Side-chain edits to an antibody Fv against an amino-acid acetyltransferase

The target was an amino-acid acetyltransferase from Planctomycetota, possibly a single domain of the protein.

Target sequence: MPAGIQIRQATPSDAATIHALMRPYVMQRLLLARTEAEVIELTRHGFVAFLMDGEREGRLVGFSAVEIYSPKLAELQCLAVHHEYQGTGVGRALVRQCVERAKNLNVMEVMAISSSEKFLQGCGFEFSLPDQKKALFCQLRPRPKE

Starting Fv: VH: EVQLVESGGGLIQPGGSLRLSCAASGFTFSNYAMSWVRQAPGKGLEWVSVIYIGGSTYYADSVKGRFTISRDNSKNTLYLQMSSLRAEDTAVYYCARNFLGALDYWGQGTMVTVSS VL: DIQMTQSPFTLSASVGDRVTITCRASQSIDNYLNWYQQKPGKAPKLLIYAASKLESGVPSRFSGSESGTDFTLTISSLQPEDFATYYCQQSFSPLLTFGQGTKVEIK

Predicted structure:
Amino acid sequence: MPAGIQIRQATPSDAATIHALMRPYVMQRLLLARTEAEVIELTRHGFVAFLMDGEREGRLVGFSAVEIYSPKLAELQCLAVHHEYQGTGVGRALVRQCVERAKNLNVMEVMAISSSEKFLQGCGFEFSLPDQKKALFCQLRPRPKE
Amino acid sequence: EVQLVESGGGLIQPGGSLRLSCAASGFTFSNYAMSWVRQAPGKGLEWVSVIYIGGSTYYADSVKGRFTISRDNSKNTLYLQMSSLRAEDTAVYYCARNFLGALDYWGQGTMVTVSS
Amino acid sequence: DIQMTQSPFTLSASVGDRVTITCRASQSIDNYLNWYQQKPGKAPKLLIYAASKLESGVPSRFSGSESGTDFTLTISSLQPEDFATYYCQQSFSPLLTFGQGTKVEIK
């Protein structure tokens, strides 16, 4: 991870910048679209990476959240890294913070639903096949219309 | 003091090849993405290429397949390998340092002239 | 590709005038918009980053603003040293793009 990048808990005041960081991922269909209000709620469970550069104001370069569903399960969500810092370890560091948060809350497992399986395997995630359990989805509502 | 110094420009015939260099000093080179930007005589700025910190590279469509950006962090040097040069590649070529996409420091430029 | 449409191409103004240059993005780019000044025979110089933040050493008469996909560079009181060409540039995309430039001529 480049020098001068630090990770902290996200706050609601970060929401607009986090929303902007996520937009390229949403446009590529790598993340689901969220409103700024939904992003504000994600900040309660998330971490930001930020860059300090001398006299310039610190700027956010990454975000990820971990939602705790129960003592048995949490979910890694909304990993987004500014393209200048992709491939530099920022994403891995954000995932590690999210996993550590879940671990410190005594959660049994953290799951992820992502097309970035190789990256996540490098972060310690594996497919759900150790006990042949699978995730199954039942669609309850049609896709939202405009 | 941040300094960027381009070199390697000159006169070349169409179809030829040329390698530009940009020597960087006064900052931790490996911590920054770097861009090439060109300016044809009397014309505006045209972004040419970028190499990001993680090693990914991007090119303007006008040069894709003909130009290759690279860097050697041990020598604090950015490169632009140009091949299959055309008259429309005639320009001053600047190297610049990226900071979240803002180009905060620029070299003085090196002139490339492609002419028969 | 994200296109940046800059206007006007040329502008004549007197010392002391308020000068406004406009740049429109072809899609939303949030605040990833930068402004540069270039004097004849010189490399460009960063003036404003993140749409509205002044780079260190830039006089306070320069300001930037945004409204949707429209971005504005303002020089509140034009000085003789402000004779130059100004460019906007988006950095939302990994592929950077510049506007066409606005030449400011002091009359």

The site included a helical face bearing target Ala20, Arg23, Pro24 and Met27, a stretch from His82 to Thr88, and a charge-rich region from Leu51 to Arg59. The heavy-chain loops covered much of the latter two, while the light chain reached the helix. Residues are numbered sequentially along each chain. Every structure and binding outcome here was computed, and nothing was measured. Each candidate was compared with the template, the best design up to that point.

The first candidate changed heavy-chain Tyr52 to His and light-chain Asp30 to Arg, and was strongly disfavored by the calculation. The histidine kept the packing on target His83 and Glu84 and added a hydrogen bond to the His83 backbone. The arginine, however, lost the contact with target Ala20 and replaced a salt bridge to Arg23 with a like-charge pairing. Repulsion was a plausible cause, though the edits were not separated.

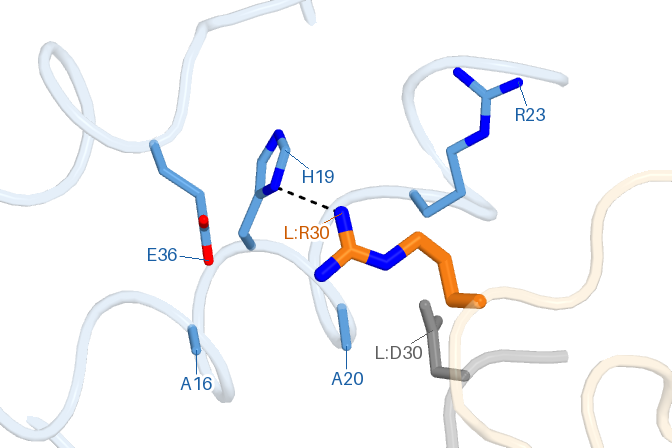
Light-chain Asp30 to Arg near target Ala20 and Arg23, with the old side chain gray, the new one orange and target residues blue. These views use one predicted model apiece and draw its polar contacts as dashes; the description keeps to bonds found in a majority of the models.

Changing heavy-chain Leu100 to Tyr gave a far poorer predicted binder. The leucine had nestled among target Arg59, His82 and Tyr85, its backbone hydrogen-bonded to Glu84. With tyrosine the Fv could not be placed reliably, suggesting that the space was too tight for a phenol ring.

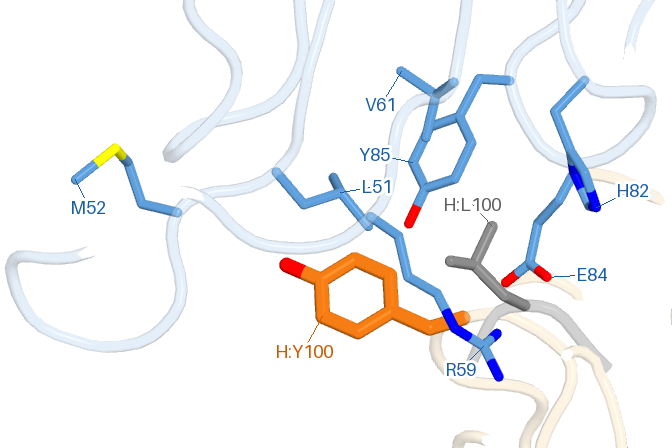
Heavy-chain Leu100 to Tyr among target Arg59, Val61, His82, Glu84 and Tyr85.

Heavy-chain Asn31 to Tyr was predicted to be neutral. The ring rested on target Pro2 and Ala3, which asparagine had only grazed. Elsewhere, heavy-chain Arg97 gained a salt bridge to target Glu55 and light-chain Tyr49 left target Arg56. The template was unchanged.

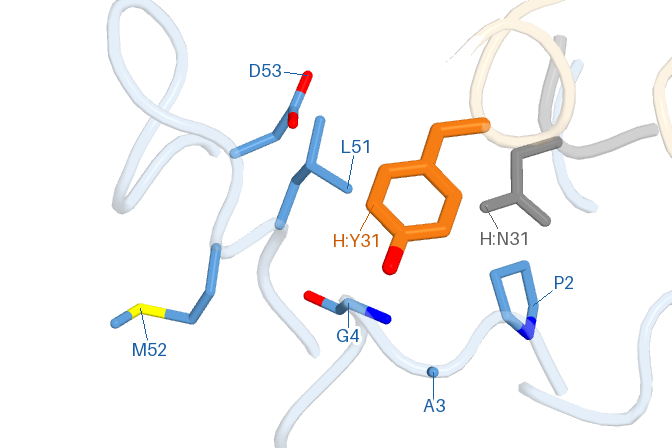
Heavy-chain Asn31 to Tyr beside target Pro2, Ala3 and Gly4.

Heavy-chain Ala33 to Ile, together with heavy-chain Ile53 to Leu, was far inferior by the score. The alanine had sat against target Glu84 and the isoleucine against Tyr85 and Thr88, but the candidate had no dependable binding mode. Either crowding of Glu84 or the shifted branch point at position 53 could have been responsible.

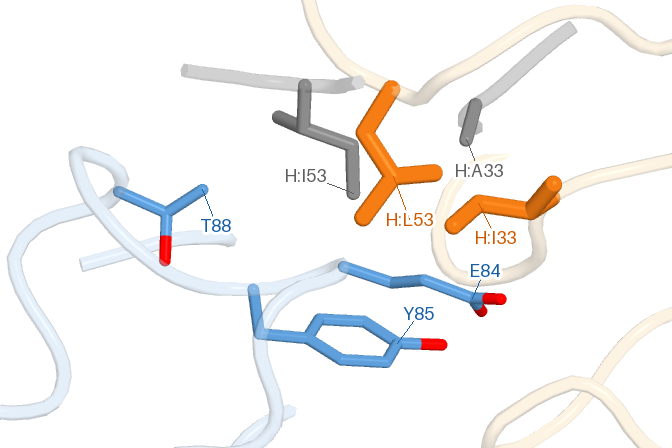
Heavy-chain Ala33 to Ile and Ile53 to Leu with target Glu84, Tyr85 and Thr88.

With heavy-chain Phe99 to Leu, predicted binding was about the same. The phenylalanine had lain against target Leu51, Asp53 and Arg56, whereas leucine only brushed Leu51, Arg59, Glu84 and Tyr85. The ring appeared dispensable, although a new backbone hydrogen bond from heavy-chain Asn31 to target Tyr85 may have compensated. The edit was not kept.

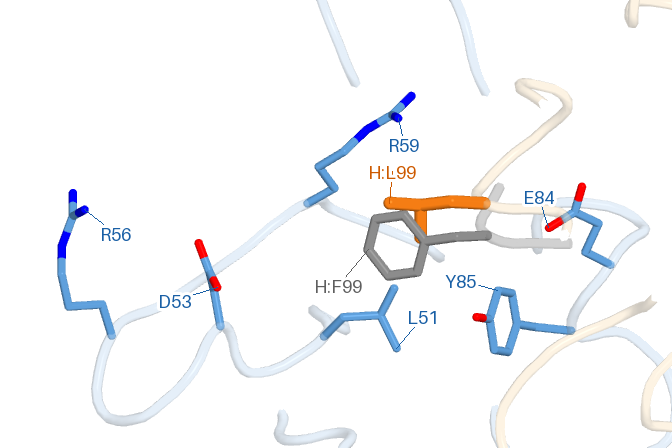
Heavy-chain Phe99 to Leu near target Leu51, Asp53, Arg56 and Arg59.

Heavy-chain Tyr52 to Trp was predicted to be highly deleterious. Tyrosine had covered target His83 and Glu84, and tryptophan left the docking uncertain. The larger indole probably did not fit against this stretch.

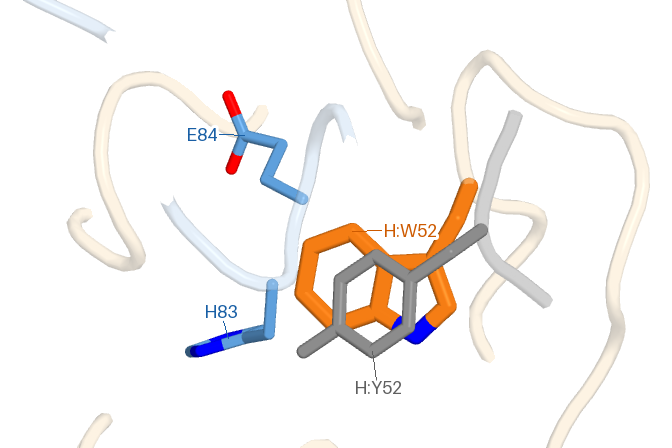
Heavy-chain Tyr52 to Trp facing target His83 and Glu84.

The candidate carrying light-chain Tyr32 to Phe was predicted to bind much more weakly. The tyrosine had leaned on target His82, and no trustworthy complex emerged without its hydroxyl. That pointed to a polar role for the group, although the starting contacts showed no hydrogen bond to explain it.

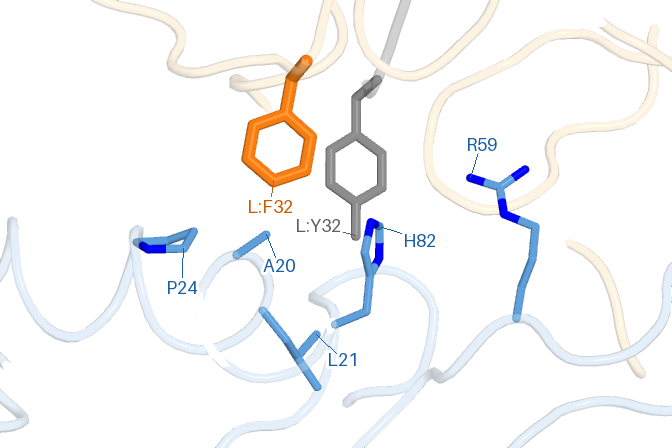
Light-chain Tyr32 to Phe near target Ala20, Pro24 and His82.

Pairing heavy-chain Tyr52 to Ser with light-chain Ser28 to Asp left the score essentially level. The new serine touched target Glu84 but not His83, while the aspartate traded a backbone hydrogen bond with target Arg23 for a salt bridge. Position 52 could thus accept a small residue, at least in this pairing. Neither edit was carried forward.

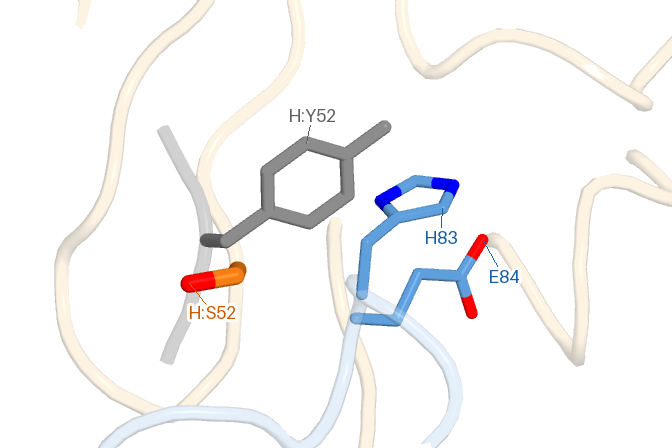
Heavy-chain Tyr52 to Ser beside target His83 and Glu84.

Light-chain Tyr32 to Asn plus light-chain Tyr49 to Trp made a much poorer predicted binder. The tyrosines had contacted target His82 and Arg56, respectively, and the candidate's placement was unreliable. Asparagine may have been too short to stand in for Tyr32, but the bulkier framework residue could also have contributed.

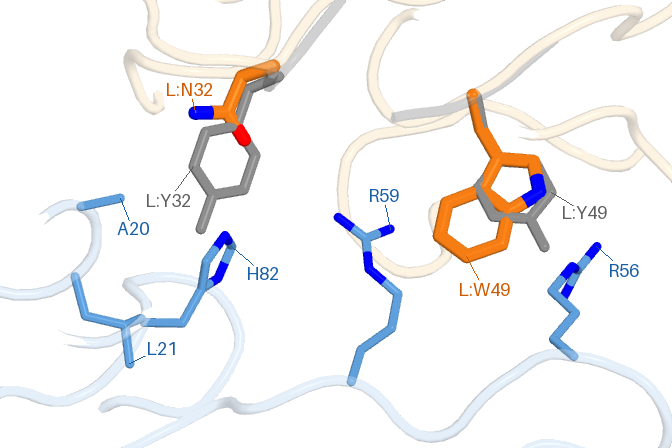
Light-chain Tyr32 to Asn and Tyr49 to Trp, laid onto the template's pose, with target Ala20, Arg56 and His82.

The calculation disfavored light-chain Ser93 to Asn. Both residues made only glancing contact with target His83, so nothing local explained the result. Farther away, heavy-chain Phe99 shifted from target Arg56 to Arg59, and light-chain Asp30 lost touch with target Ala20.

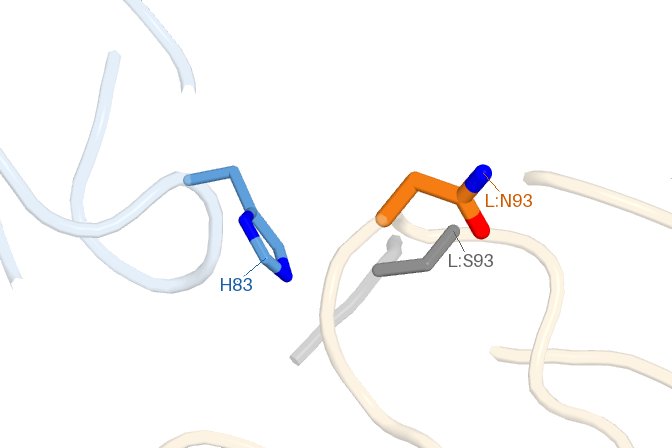
Light-chain Ser93 to Asn next to target His83.

Heavy-chain Phe99 to Ile with heavy-chain Leu100 to Phe was markedly inferior by the score. No convincing arrangement replaced the old contacts around target Leu51, His82 and Tyr85. The result echoed the earlier aromatic substitution at position 100, though a beta-branched residue at 99 may have added strain.

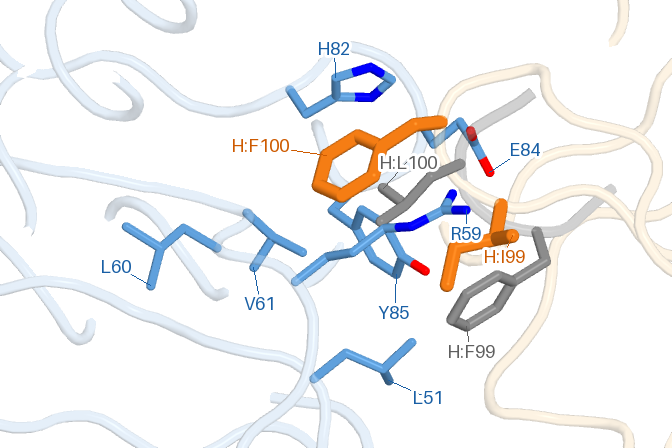
Heavy-chain Phe99 to Ile and Leu100 to Phe near target Leu51, Arg59, His82 and Tyr85.

Heavy-chain Asn31 to Tyr, now combined with heavy-chain Gly54 to Ala, was favored by the calculation and became the template. The tyrosine packed on target Gly4 and Asp53, hydrogen-bonded to the Gly4 backbone, and used its own backbone to bond with Tyr85. Alanine settled against target Gly87, where glycine had scarcely reached. Since Tyr31 alone had been neutral, the gain seemed to need the added methyl, by itself or in concert with the ring.

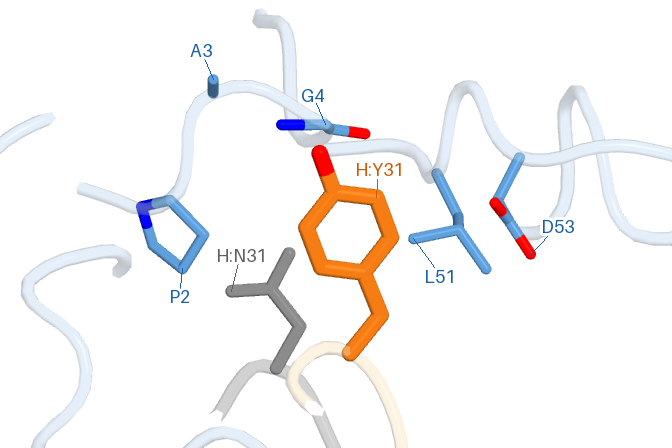
Heavy-chain Asn31 to Tyr beside target Pro2, Gly4, Leu51 and Asp53.

Heavy-chain Ser56 to Asn and heavy-chain Phe99 to Tyr together gave a better predicted binder, and both entered the template. Position 56 had no stable contact before or after. Tyr99 kept the packing on target Leu51 and Arg59, left Arg56, and formed hydrogen bonds with Arg59. Heavy-chain Asn98 also gained a hydrogen bond to target Glu84, while heavy-chain Asp104 lost its salt bridge to target Arg56. The new polar contacts may have helped, but neither edit was tested alone.

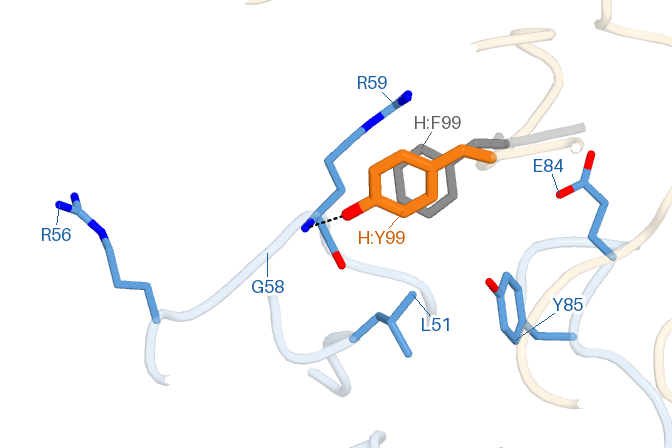
Heavy-chain Phe99 to Tyr near target Leu51, Arg56, Gly58 and Arg59.

Heavy-chain Tyr99 to Leu made little difference to predicted binding and was not adopted. Leucine still touched target Arg59 but gave up the hydrogen bonds and the contact with Leu51, while heavy-chain Tyr31 and Tyr32 engaged target Asp53. This argued against crediting the previous gain simply to the Tyr99 hydroxyl.

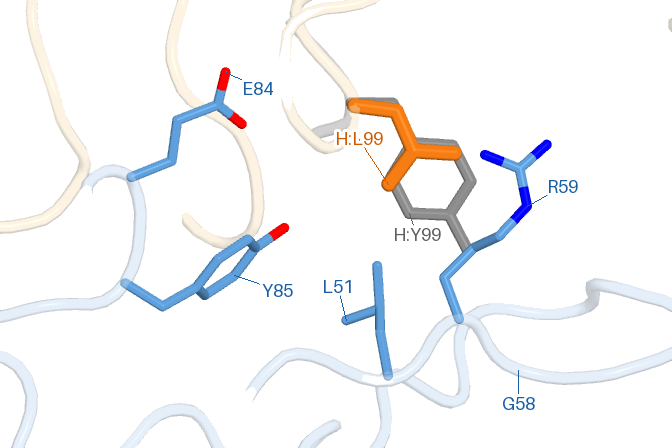
Heavy-chain Tyr99 to Leu with target Leu51, Gly58 and Arg59.

Heavy-chain Tyr99 to His alongside light-chain Tyr32 to Gly was predicted to be severely deleterious. Histidine lay on target Arg56 instead of Leu51 and Arg59. In this template, light-chain Tyr32 had packed on target Ala20 and Pro24 and hydrogen-bonded to the Ala20 backbone, and glycine retained none of that. The bond offered a possible reason for the earlier sensitivity to phenylalanine, though the histidine's share of this loss remained unknown.

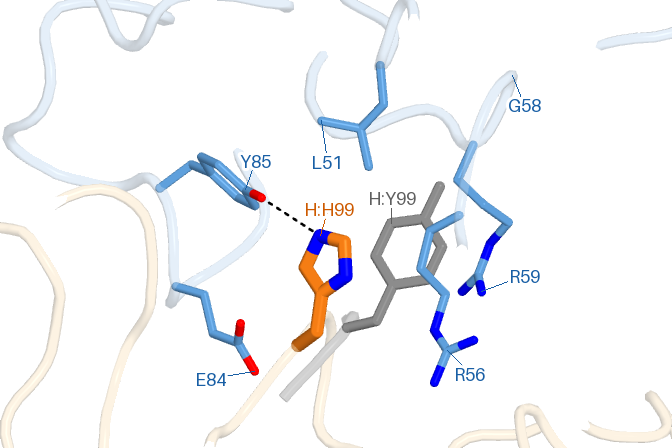
Heavy-chain Tyr99 to His near target Leu51, Arg56 and Arg59.

Light-chain Asp30 to Ser was predicted to bind more tightly and became the template. The aspartate had by then been touching target Ala20 and Arg23 without its original salt bridge, and serine touched only Arg23. The contacts did not explain the gain, but removing an unpaired carboxylate may have lowered the cost of shedding water.

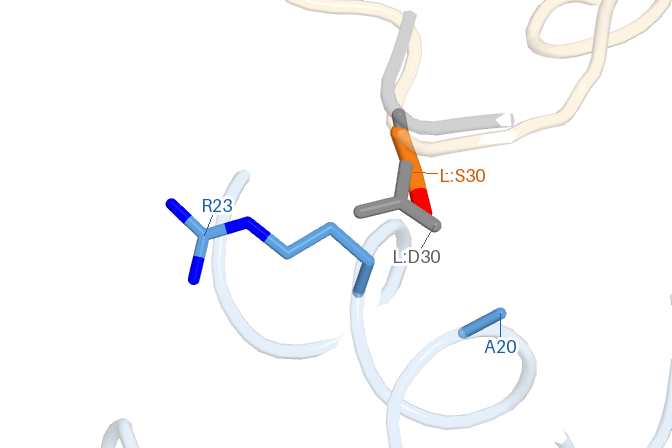
Light-chain Asp30 to Ser beside target Ala20 and Arg23.

This was the best design overall, far superior to the start by the score and with a confidently modelled interface. It carried heavy-chain Tyr31, Ala54, Asn56 and Tyr99, and light-chain Ser30.

Final Fv: VH: EVQLVESGGGLIQPGGSLRLSCAASGFTFSYYAMSWVRQAPGKGLEWVSVIYIAGNTYYADSVKGRFTISRDNSKNTLYLQMSSLRAEDTAVYYCARNYLGALDYWGQGTMVTVSS VL: DIQMTQSPFTLSASVGDRVTITCRASQSISNYLNWYQQKPGKAPKLLIYAASKLESGVPSRFSGSESGTDFTLTISSLQPEDFATYYCQQSFSPLLTFGQGTKVEIK

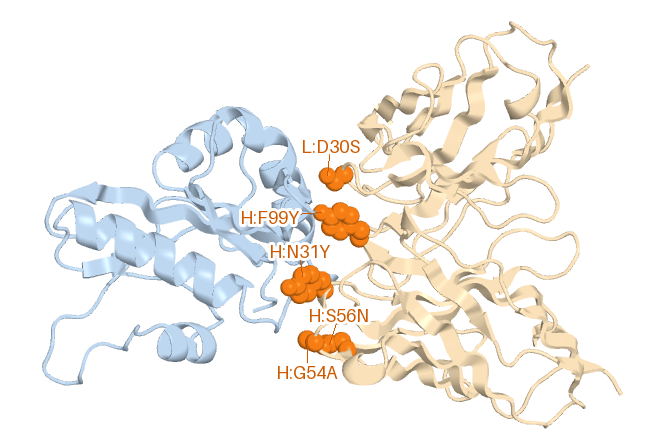
The final complex, with the target pale blue, the binder pale orange and side chains that differ from the start as orange spheres.

The predictions favored an interface centered on target His82 to Tyr85. Heavy-chain Leu100 filled the space among target Arg59, Val61, His82 and Tyr85, while target Glu84 hydrogen-bonded to heavy-chain Asn98 and to the backbone of Leu100 and Gly101. Around this core, the calculation favored keeping heavy-chain Ala33, Tyr52 and Ile53 and adding Tyr31 together with Ala54. Heavy-chain position 99, beside target Arg59, accepted Phe, Tyr or Leu.

On the target helix, the predictions favored light-chain Tyr32 with its hydroxyl intact and a small, neutral serine at light-chain position 30. Light-chain Phe92, never varied, covered target Arg23, Pro24 and Met27. They argued against aromatics at heavy-chain 100, tryptophan at heavy-chain 52, asparagine at light-chain 93 and any of the tested replacements for light-chain Tyr32. On the weaker evidence of paired edits, they also disfavored bulk at heavy-chain 33 and positive charge facing target Arg23.